The starting design was a nanobody that sat against a largely helical face of its target, a cyclic-phosphate processing Receiver domain-containing protein from Cytophagales.

Target sequence: MTNYKLYIDDIRTPKTSGWVVVRSFDEFVYTIKRKGIPSEISFDHDLGWDYINNQEMKSGYDCAKWLVENDILIQNFNVHSANPVGAKNISCLLENFIRFKEKYEYA

Starting nanobody: QLQLVESGGGLVQAGGSMRLSCAASGFSSGRAMGWHRQAPGKQRELVAKINAIGTKYDDSVKGRFTISRDNTKNTVYLQMNSLKVEDTAVYYCAAISIPDPGLSPYWGQGTQVTVSS

Structure prediction before any mutation:
């Protein structure tokens, strides 16, 4: 549909131009439903605190999980998070999904 | 526990209609789901899939089959119209699971659809 790059971060803005910026999991999902699948995604992991429910907001990992659960393949991505565990979890999930799609056809 | 249970198959005459159901247990509602089929002596092939963005169909069924869902029941349907003898197959519901480590497809047990001439 459209050729755009998606940057998910609750606070930061990308240093380069050409990114659509979203600040939460809900915005991430809404944007993809509205604009279609982006050509590239840059992920943060930590997306802030939910003061209403006294818990962390859904994370960048939850965004990556949502892509996989919806059979949305993103081959061009990076993780700009300073959280090393979160960054590795996101990268591993999406890289594993790429390998899975190369081997299997499913829903 | 994760489970996919297909139902609704059976015998139908060519030109007829049939509706398959796939009840999903343990999977989040609204996730990507698909229908595949396997005819005797053939490889399993994708028939239709649905996710949060839309639906997709194999060309051989486009215009005749419709995939839909009821998220309140966590159930995916395949409405099959204008059935042909070549639609005869075991139909499988599929979802991706997210176990650690790695990803794997998750299949139901299948339901037989037989189209007689």

With each chain numbered sequentially, binder I96, I98, L103 and P105 in CDR3 covered a patch around target V68, F97 and F100. In CDR1, A32 made a backbone hydrogen bond with target E69. In CDR2, N51 and A52 hydrogen-bonded to target N70, K49 formed a salt bridge with target D71, and I53 rested against target I32 and I72.

These structures and all the binding effects below, however believable, were computed rather than measured. Each candidate was made from the best design so far, the parent, and replaced it only if predicted binding improved.

## Candidate 1: position 53

Substituting I to L at position 53 raised predicted affinity. The leucine kept the contacts with target I32 and I72 and also reached K33 and I37. The two side chains are equal in size, so leucine's branching farther from the backbone probably suited this largely nonpolar patch. L53 was carried forward.

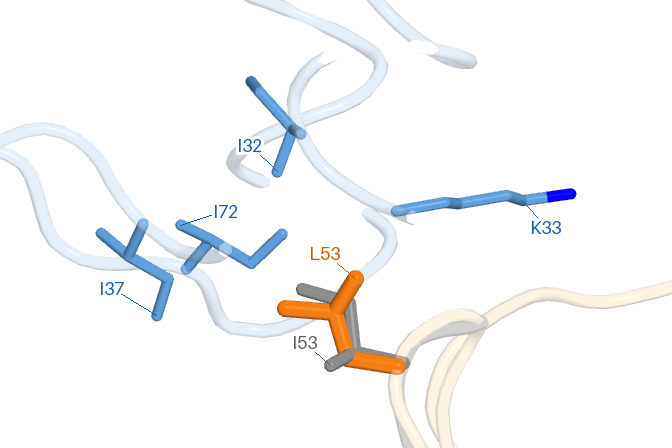
I to L at position 53 beside target I32, K33, I37 and I72, with the old side chain gray, the new one orange and target residues blue. Only one of the repeated predictions is pictured each time, with dashes for its possible hydrogen bonds; some don't hold up in repeat predictions, and the text doesn't count them.

## Candidate 2: position 101

P to T at position 101 left predicted binding about the same. The CDR3 proline had only grazed target N96, and threonine found no lasting contact in this parent.

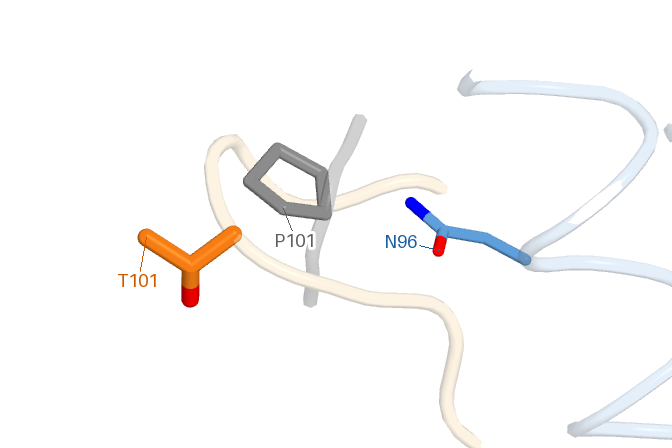
P to T at position 101, with target N96.

## Candidate 3: position 102

G to L at position 102 brought no clear predicted gain. Neither CDR3 residue engaged the target, although neighboring binder P101 acquired a backbone hydrogen bond to target N96.

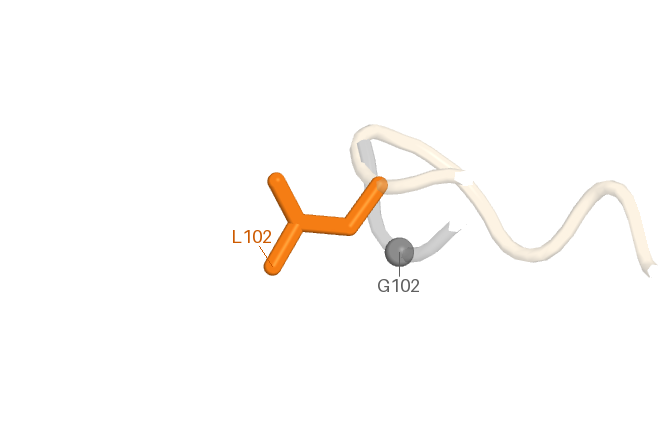
G to L at position 102, with no target residue near enough to draw.

## Candidate 4: position 103

With L to V at position 103, predicted binding was stronger. Both side chains lay against target V68, N96, F97 and F100. Nearby, binder I96 gained contact with target D71, and binder I98 moved from target E69 to L93. The smaller valine may have let CDR3 settle more comfortably, and it entered the parent.

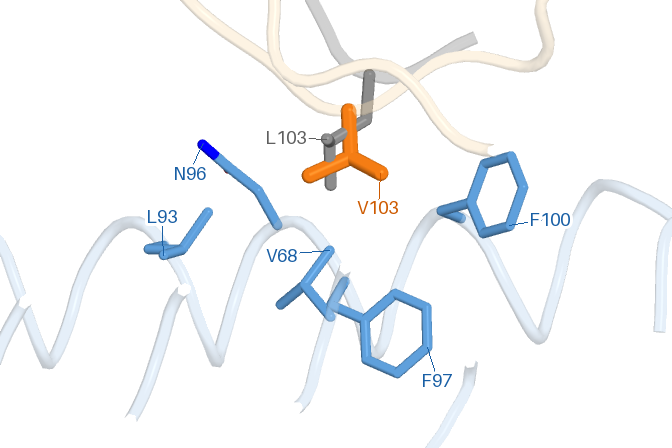
L to V at position 103, among target V68, L93, N96, F97 and F100.

## Candidate 5: position 101

In the new parent, P to T at position 101 left predicted affinity essentially unchanged. Where proline had brushed target N96, threonine made a backbone hydrogen bond to it and touched target Y61 and N89. The backbone of binder D100 also bonded to target Y61, but binder I98 lost target L93, perhaps offsetting these additions.

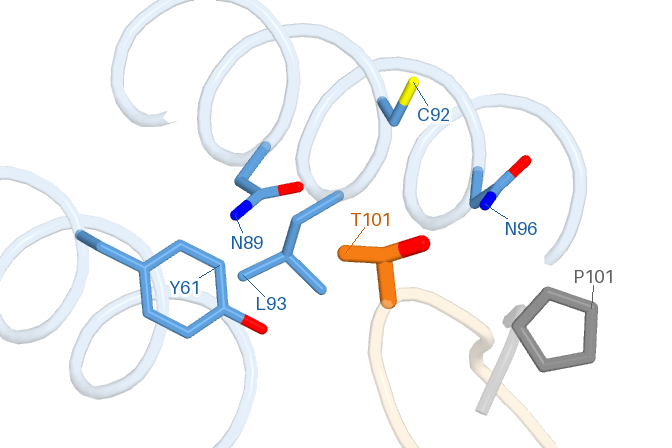
P to T at position 101 near target Y61, N89, C92, L93 and N96, with the old binder overlaid on the new pose.

## Candidate 6: positions 99, 100 and 101

P to S at position 99, D to G at position 100 and P to T at position 101 together gave a predicted gain. Position 99 stayed clear of the target, while binder G100 made a backbone hydrogen bond to target Y61. Binder T101 nestled against target N89, C92 and L93 and bonded through its backbone to N96, although binder I98 again lost target L93.

Removing prolines and adding glycine may have freed CDR3 to seat the threonine, which had not helped alone. No single substitution could be credited, and all three were carried forward.

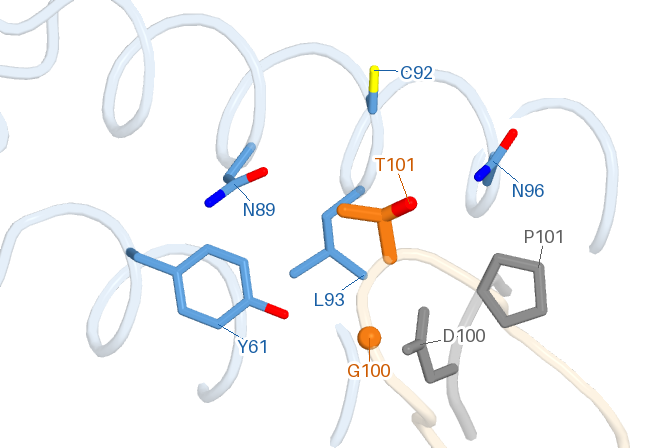
P to T at position 101 and D to G at position 100 near target Y61, N89, C92, L93 and N96, with the old binder overlaid on the new pose.

## Candidate 7: position 106

Y to M at position 106 was predicted to be neutral. This CDR3 tyrosine had only skimmed the target's own Y106, so little was lost when methionine found no partner. Binder I98 picked up target E69.

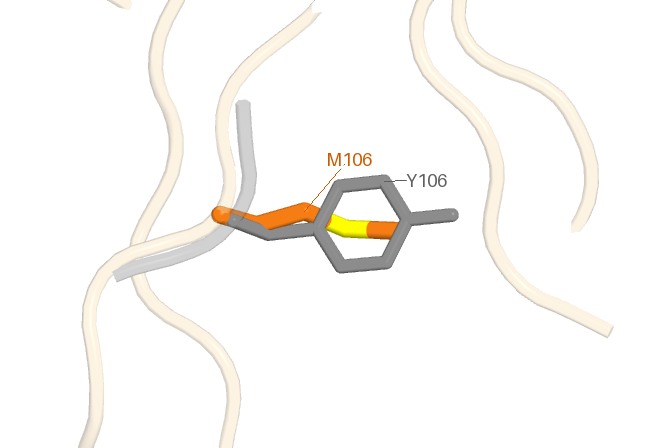
Y to M at binder position 106, with no target residue in drawing range.

## Candidate 8: position 34

After G to D at position 34, predicted affinity held level. Neither CDR1 residue contacted the target consistently. Elsewhere, binder A52 gained target W66, binder H36 lost target Y106, and binder K49 no longer lay near the like charge of target K101, shifts that may have balanced.

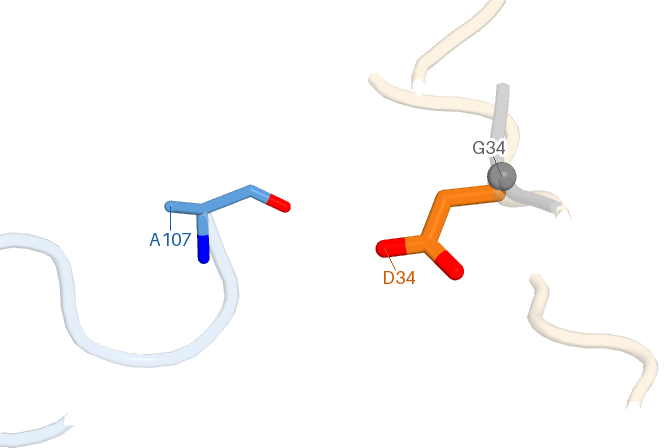
G to D at position 34, with target A107.

## Candidate 9: position 56

K to E at position 56 made little difference to predicted binding. This reversed a charge in CDR2, but neither side chain had a regular partner on the target.

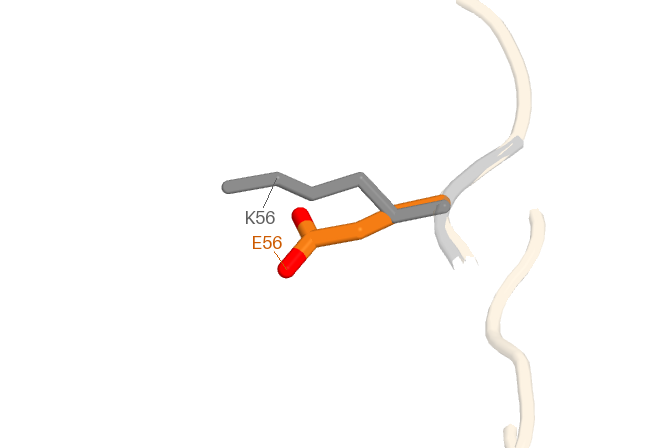
K to E at position 56, with no target residue close enough to show.

## Candidate 10: position 29

S to T at position 29 was expected neither to help nor to hurt. This CDR1 position remained outside the interface, and binder H36 lost target Y106 at no evident cost.

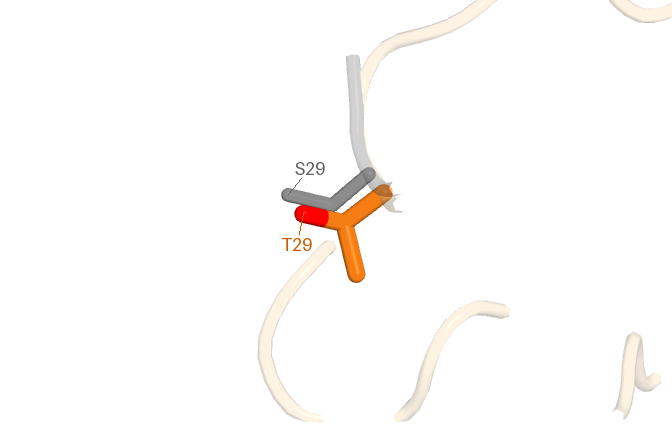
S to T at position 29, with no target residue in drawing range.

## Candidate 11: position 49

With K to M at position 49, predicted affinity stayed about the same. Lysine had formed a salt bridge with target D71 and leaned on A107, whereas methionine only brushed them. Lysine had also sat near target K101, so relief of repulsion may have compensated for the lost attraction.

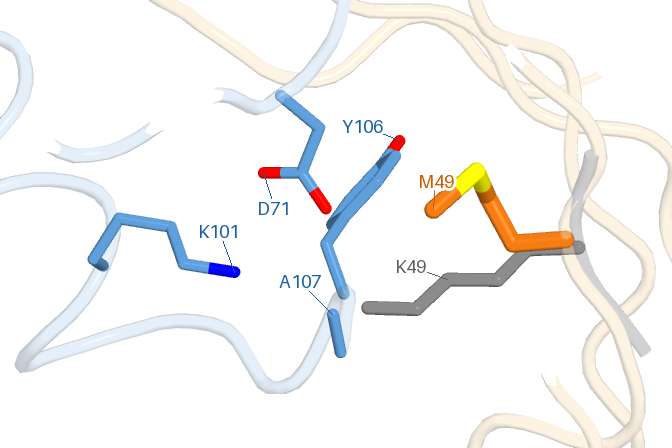
K to M at position 49, beside target D71, K101, Y106 and A107.

## Candidate 12: positions 31, 34 and 98

R to G at position 31, G to T at position 34 and I to L at position 98 produced no net predicted change. Binder G31 gave up arginine's salt bridge with target E69, and binder T34 scarcely reached target Y106. Binder L98 kept target K65 but exchanged V68 for E69. New contacts may have compensated, including a hydrogen bond from binder S28 to target E69 and packing of binder I96 against target V68.

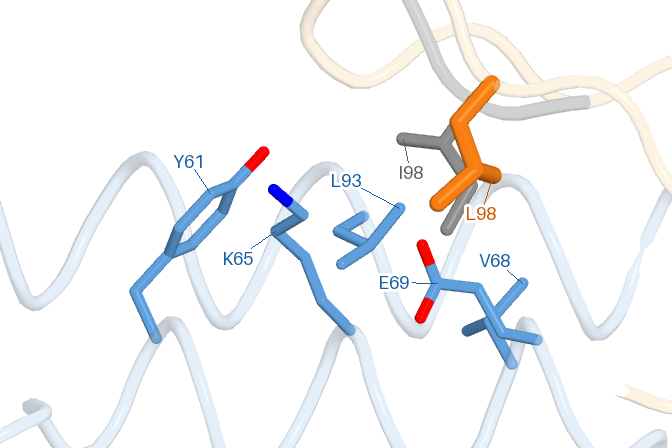
I to L at position 98, among target Y61, K65, V68, E69 and L93.

## Candidate 13: position 99

S to E at position 99 left predicted binding much as it was. Although flanked by CDR3 residues that touched the target, neither serine nor glutamate engaged it.

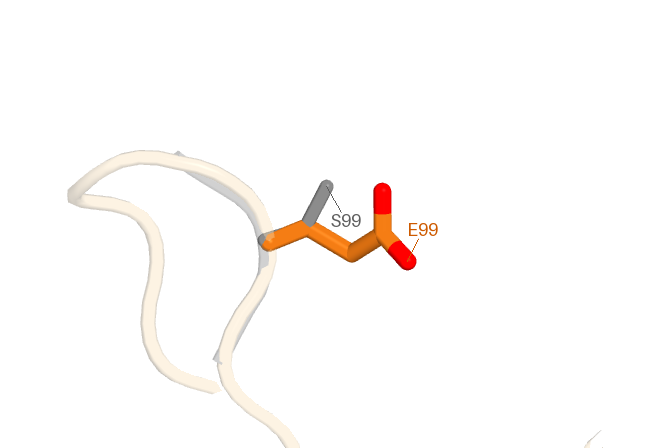
S to E at position 99, with no target residue near enough to draw.

## Candidate 14: position 106

Y to N at position 106 had no appreciable effect on predicted affinity. Asparagine lost the faint contact with target Y106, while binder I96 gained that residue and binder I98 gained target E69. Again, the binder's tyrosine appeared dispensable.

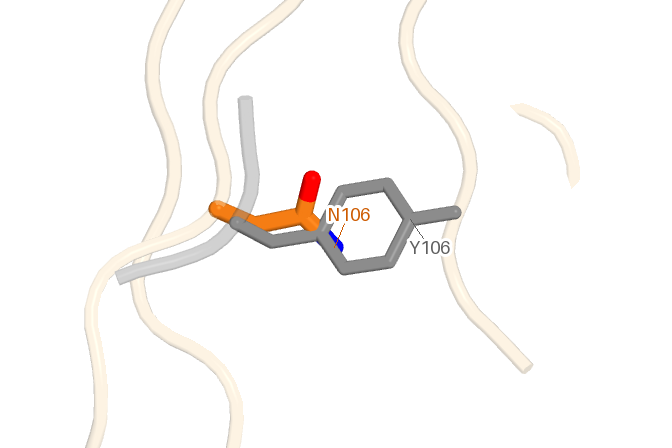
Y to N at binder position 106, with no target residue close enough to show.

## Candidate 15: positions 30, 31 and 98

G to H at position 30, R to K at position 31 and I to D at position 98 caused a large predicted loss. Binder H30 added a backbone hydrogen bond to target N70, but binder K31 touched target E69 without arginine's salt bridge. Binder D98 paired with target K65, yet lost V68 and approached the negative charge of E69. Binder T101 also lost its packing against target N89, C92 and L93.

A carboxylate in a partly nonpolar site may have unsettled CDR3 despite the new salt bridge, though its effect was not isolated.

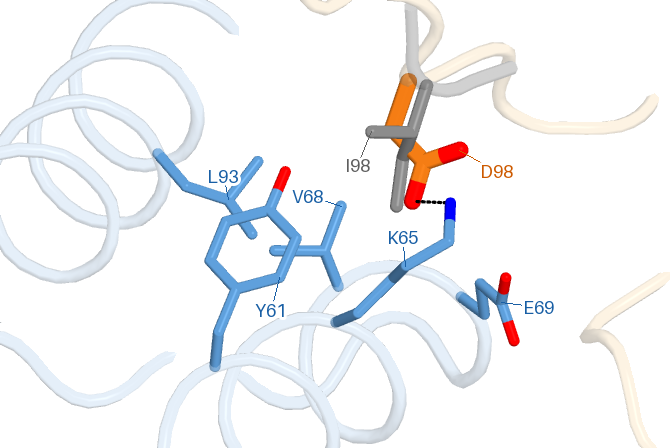
I to D at position 98, among target Y61, K65, V68, E69 and L93.

## Candidate 16: position 103

On reverting V to L at position 103, predicted affinity fell. Leucine kept valine's contacts and added target L93. However, binder R31 lost its salt bridge with target E69, binder I96 lost target D71, and binder I98 traded target K65 for E69. As candidate 4 had suggested, extra bulk here seemed to compromise the fit elsewhere.

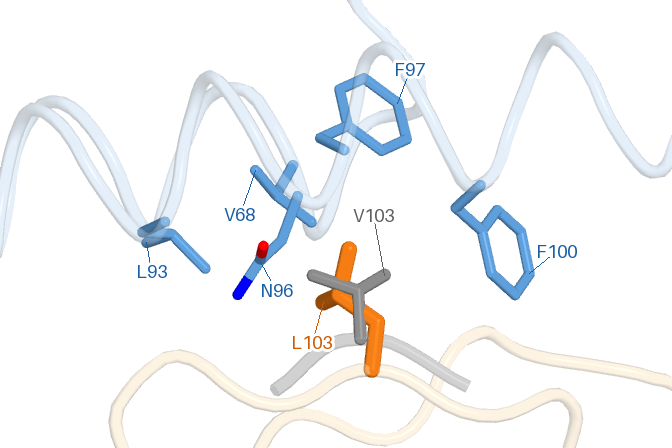
V to L at position 103, among target V68, L93, N96, F97 and F100.

## Candidate 17: positions 31, 53 and 105

R to K at position 31, L to V at position 53 and P to M at position 105 were together expected to hurt. Lysine lacked the salt bridge with target E69. The shorter valine lost target I37 and only grazed I32, K33 and I72. Methionine retained target F100 and Y104 but lost Y106. Any of these losses could have contributed.

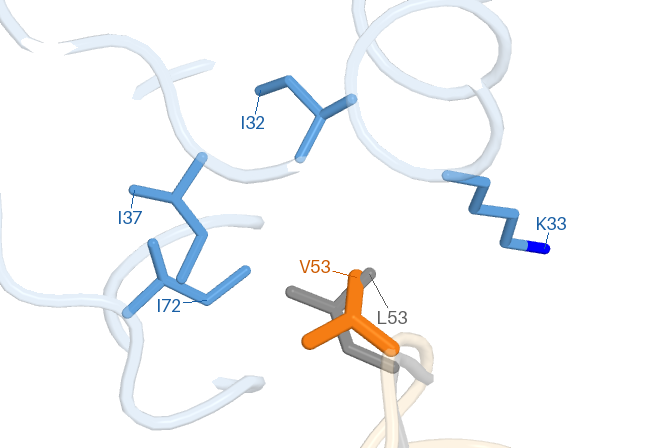
L to V at position 53, beside target I32, K33, I37 and I72.

## Candidate 18: positions 29, 56 and 102

With S to T at position 29, K to I at position 56 and G to L at position 102, predicted binding resembled the parent's. The first two positions stayed off the target, and leucine, like glycine, merely skimmed target N96. The added nonpolar surface thus found little to cover.

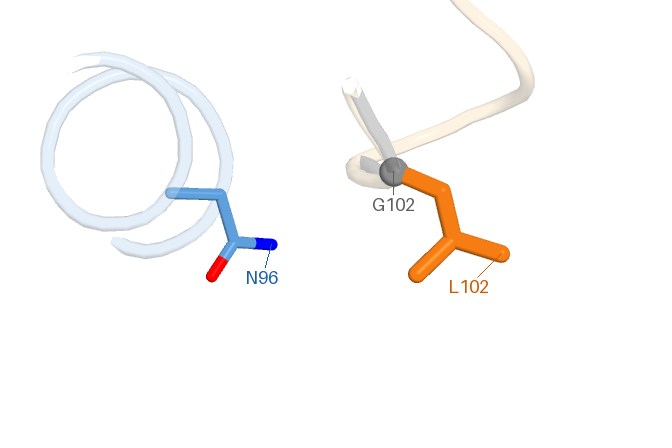
G to L at position 102, with target N96.

## Candidate 19: positions 97, 99 and 103

S to R at position 97, S to P at position 99 and V to L at position 103 made predicted binding much weaker. Positions 97 and 99 had no lasting contacts before or after. Binder L103 lost target V68, binder I98 lost target K65, and binder T101 lost target N89 and L93. Leucine alone had given a smaller predicted loss, so the bulky arginine or rigid proline may have distorted CDR3 further.

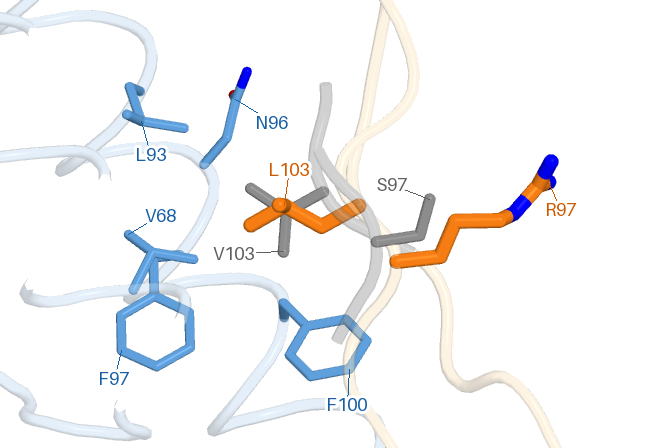
V to L at position 103 and S to R at position 97, with target V68, L93, N96, F97 and F100.

## The final design and what the predictions favored

Candidate 6 was the best overall, with far stronger predicted binding than the start. It carried the new residues L53, S99, G100, T101 and V103.

Final nanobody: QLQLVESGGGLVQAGGSMRLSCAASGFSSGRAMGWHRQAPGKQRELVAKINALGTKYDDSVKGRFTISRDNTKNTVYLQMNSLKVEDTAVYYCAAISISGTGVSPYWGQGTQVTVSS

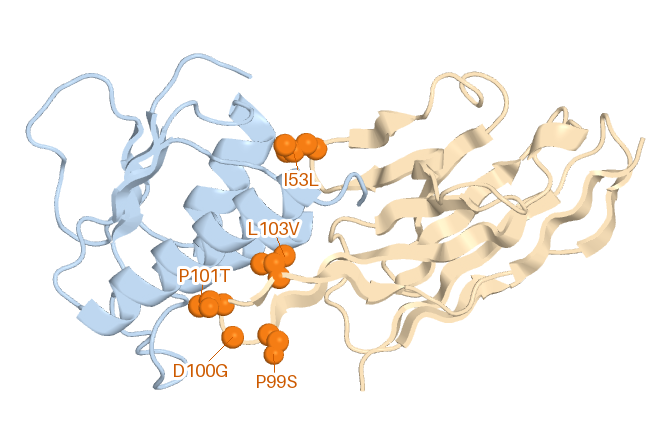
The final complex, with the target pale blue, the binder pale orange and side chains that differ from the start as orange spheres.

The predictions favored a compact nonpolar CDR3 surface, with binder I96, I98, V103 and P105 covering the region around target V68, F97 and F100. Fit appeared to matter more than bulk: valine was preferred to leucine at position 103, whereas leucine suited position 53, against target I32, K33, I37 and I72. Binder S99, G100 and T101 were favored as a set, offering backbone hydrogen bonds to target Y61 and N96.

Binder R31, A32, K49, N51 and A52 met the polar stretch from target E69 to D71, although the K49 salt bridge was replaceable. Substitutions at binder positions 29, 34, 56, 102 and 106 offered no predicted benefit. The predictions argued against enlarging V103 and, less certainly because these changes came in combinations, against shortening L53, placing a negative charge at position 98, or crowding and stiffening CDR3 at positions 97 and 99.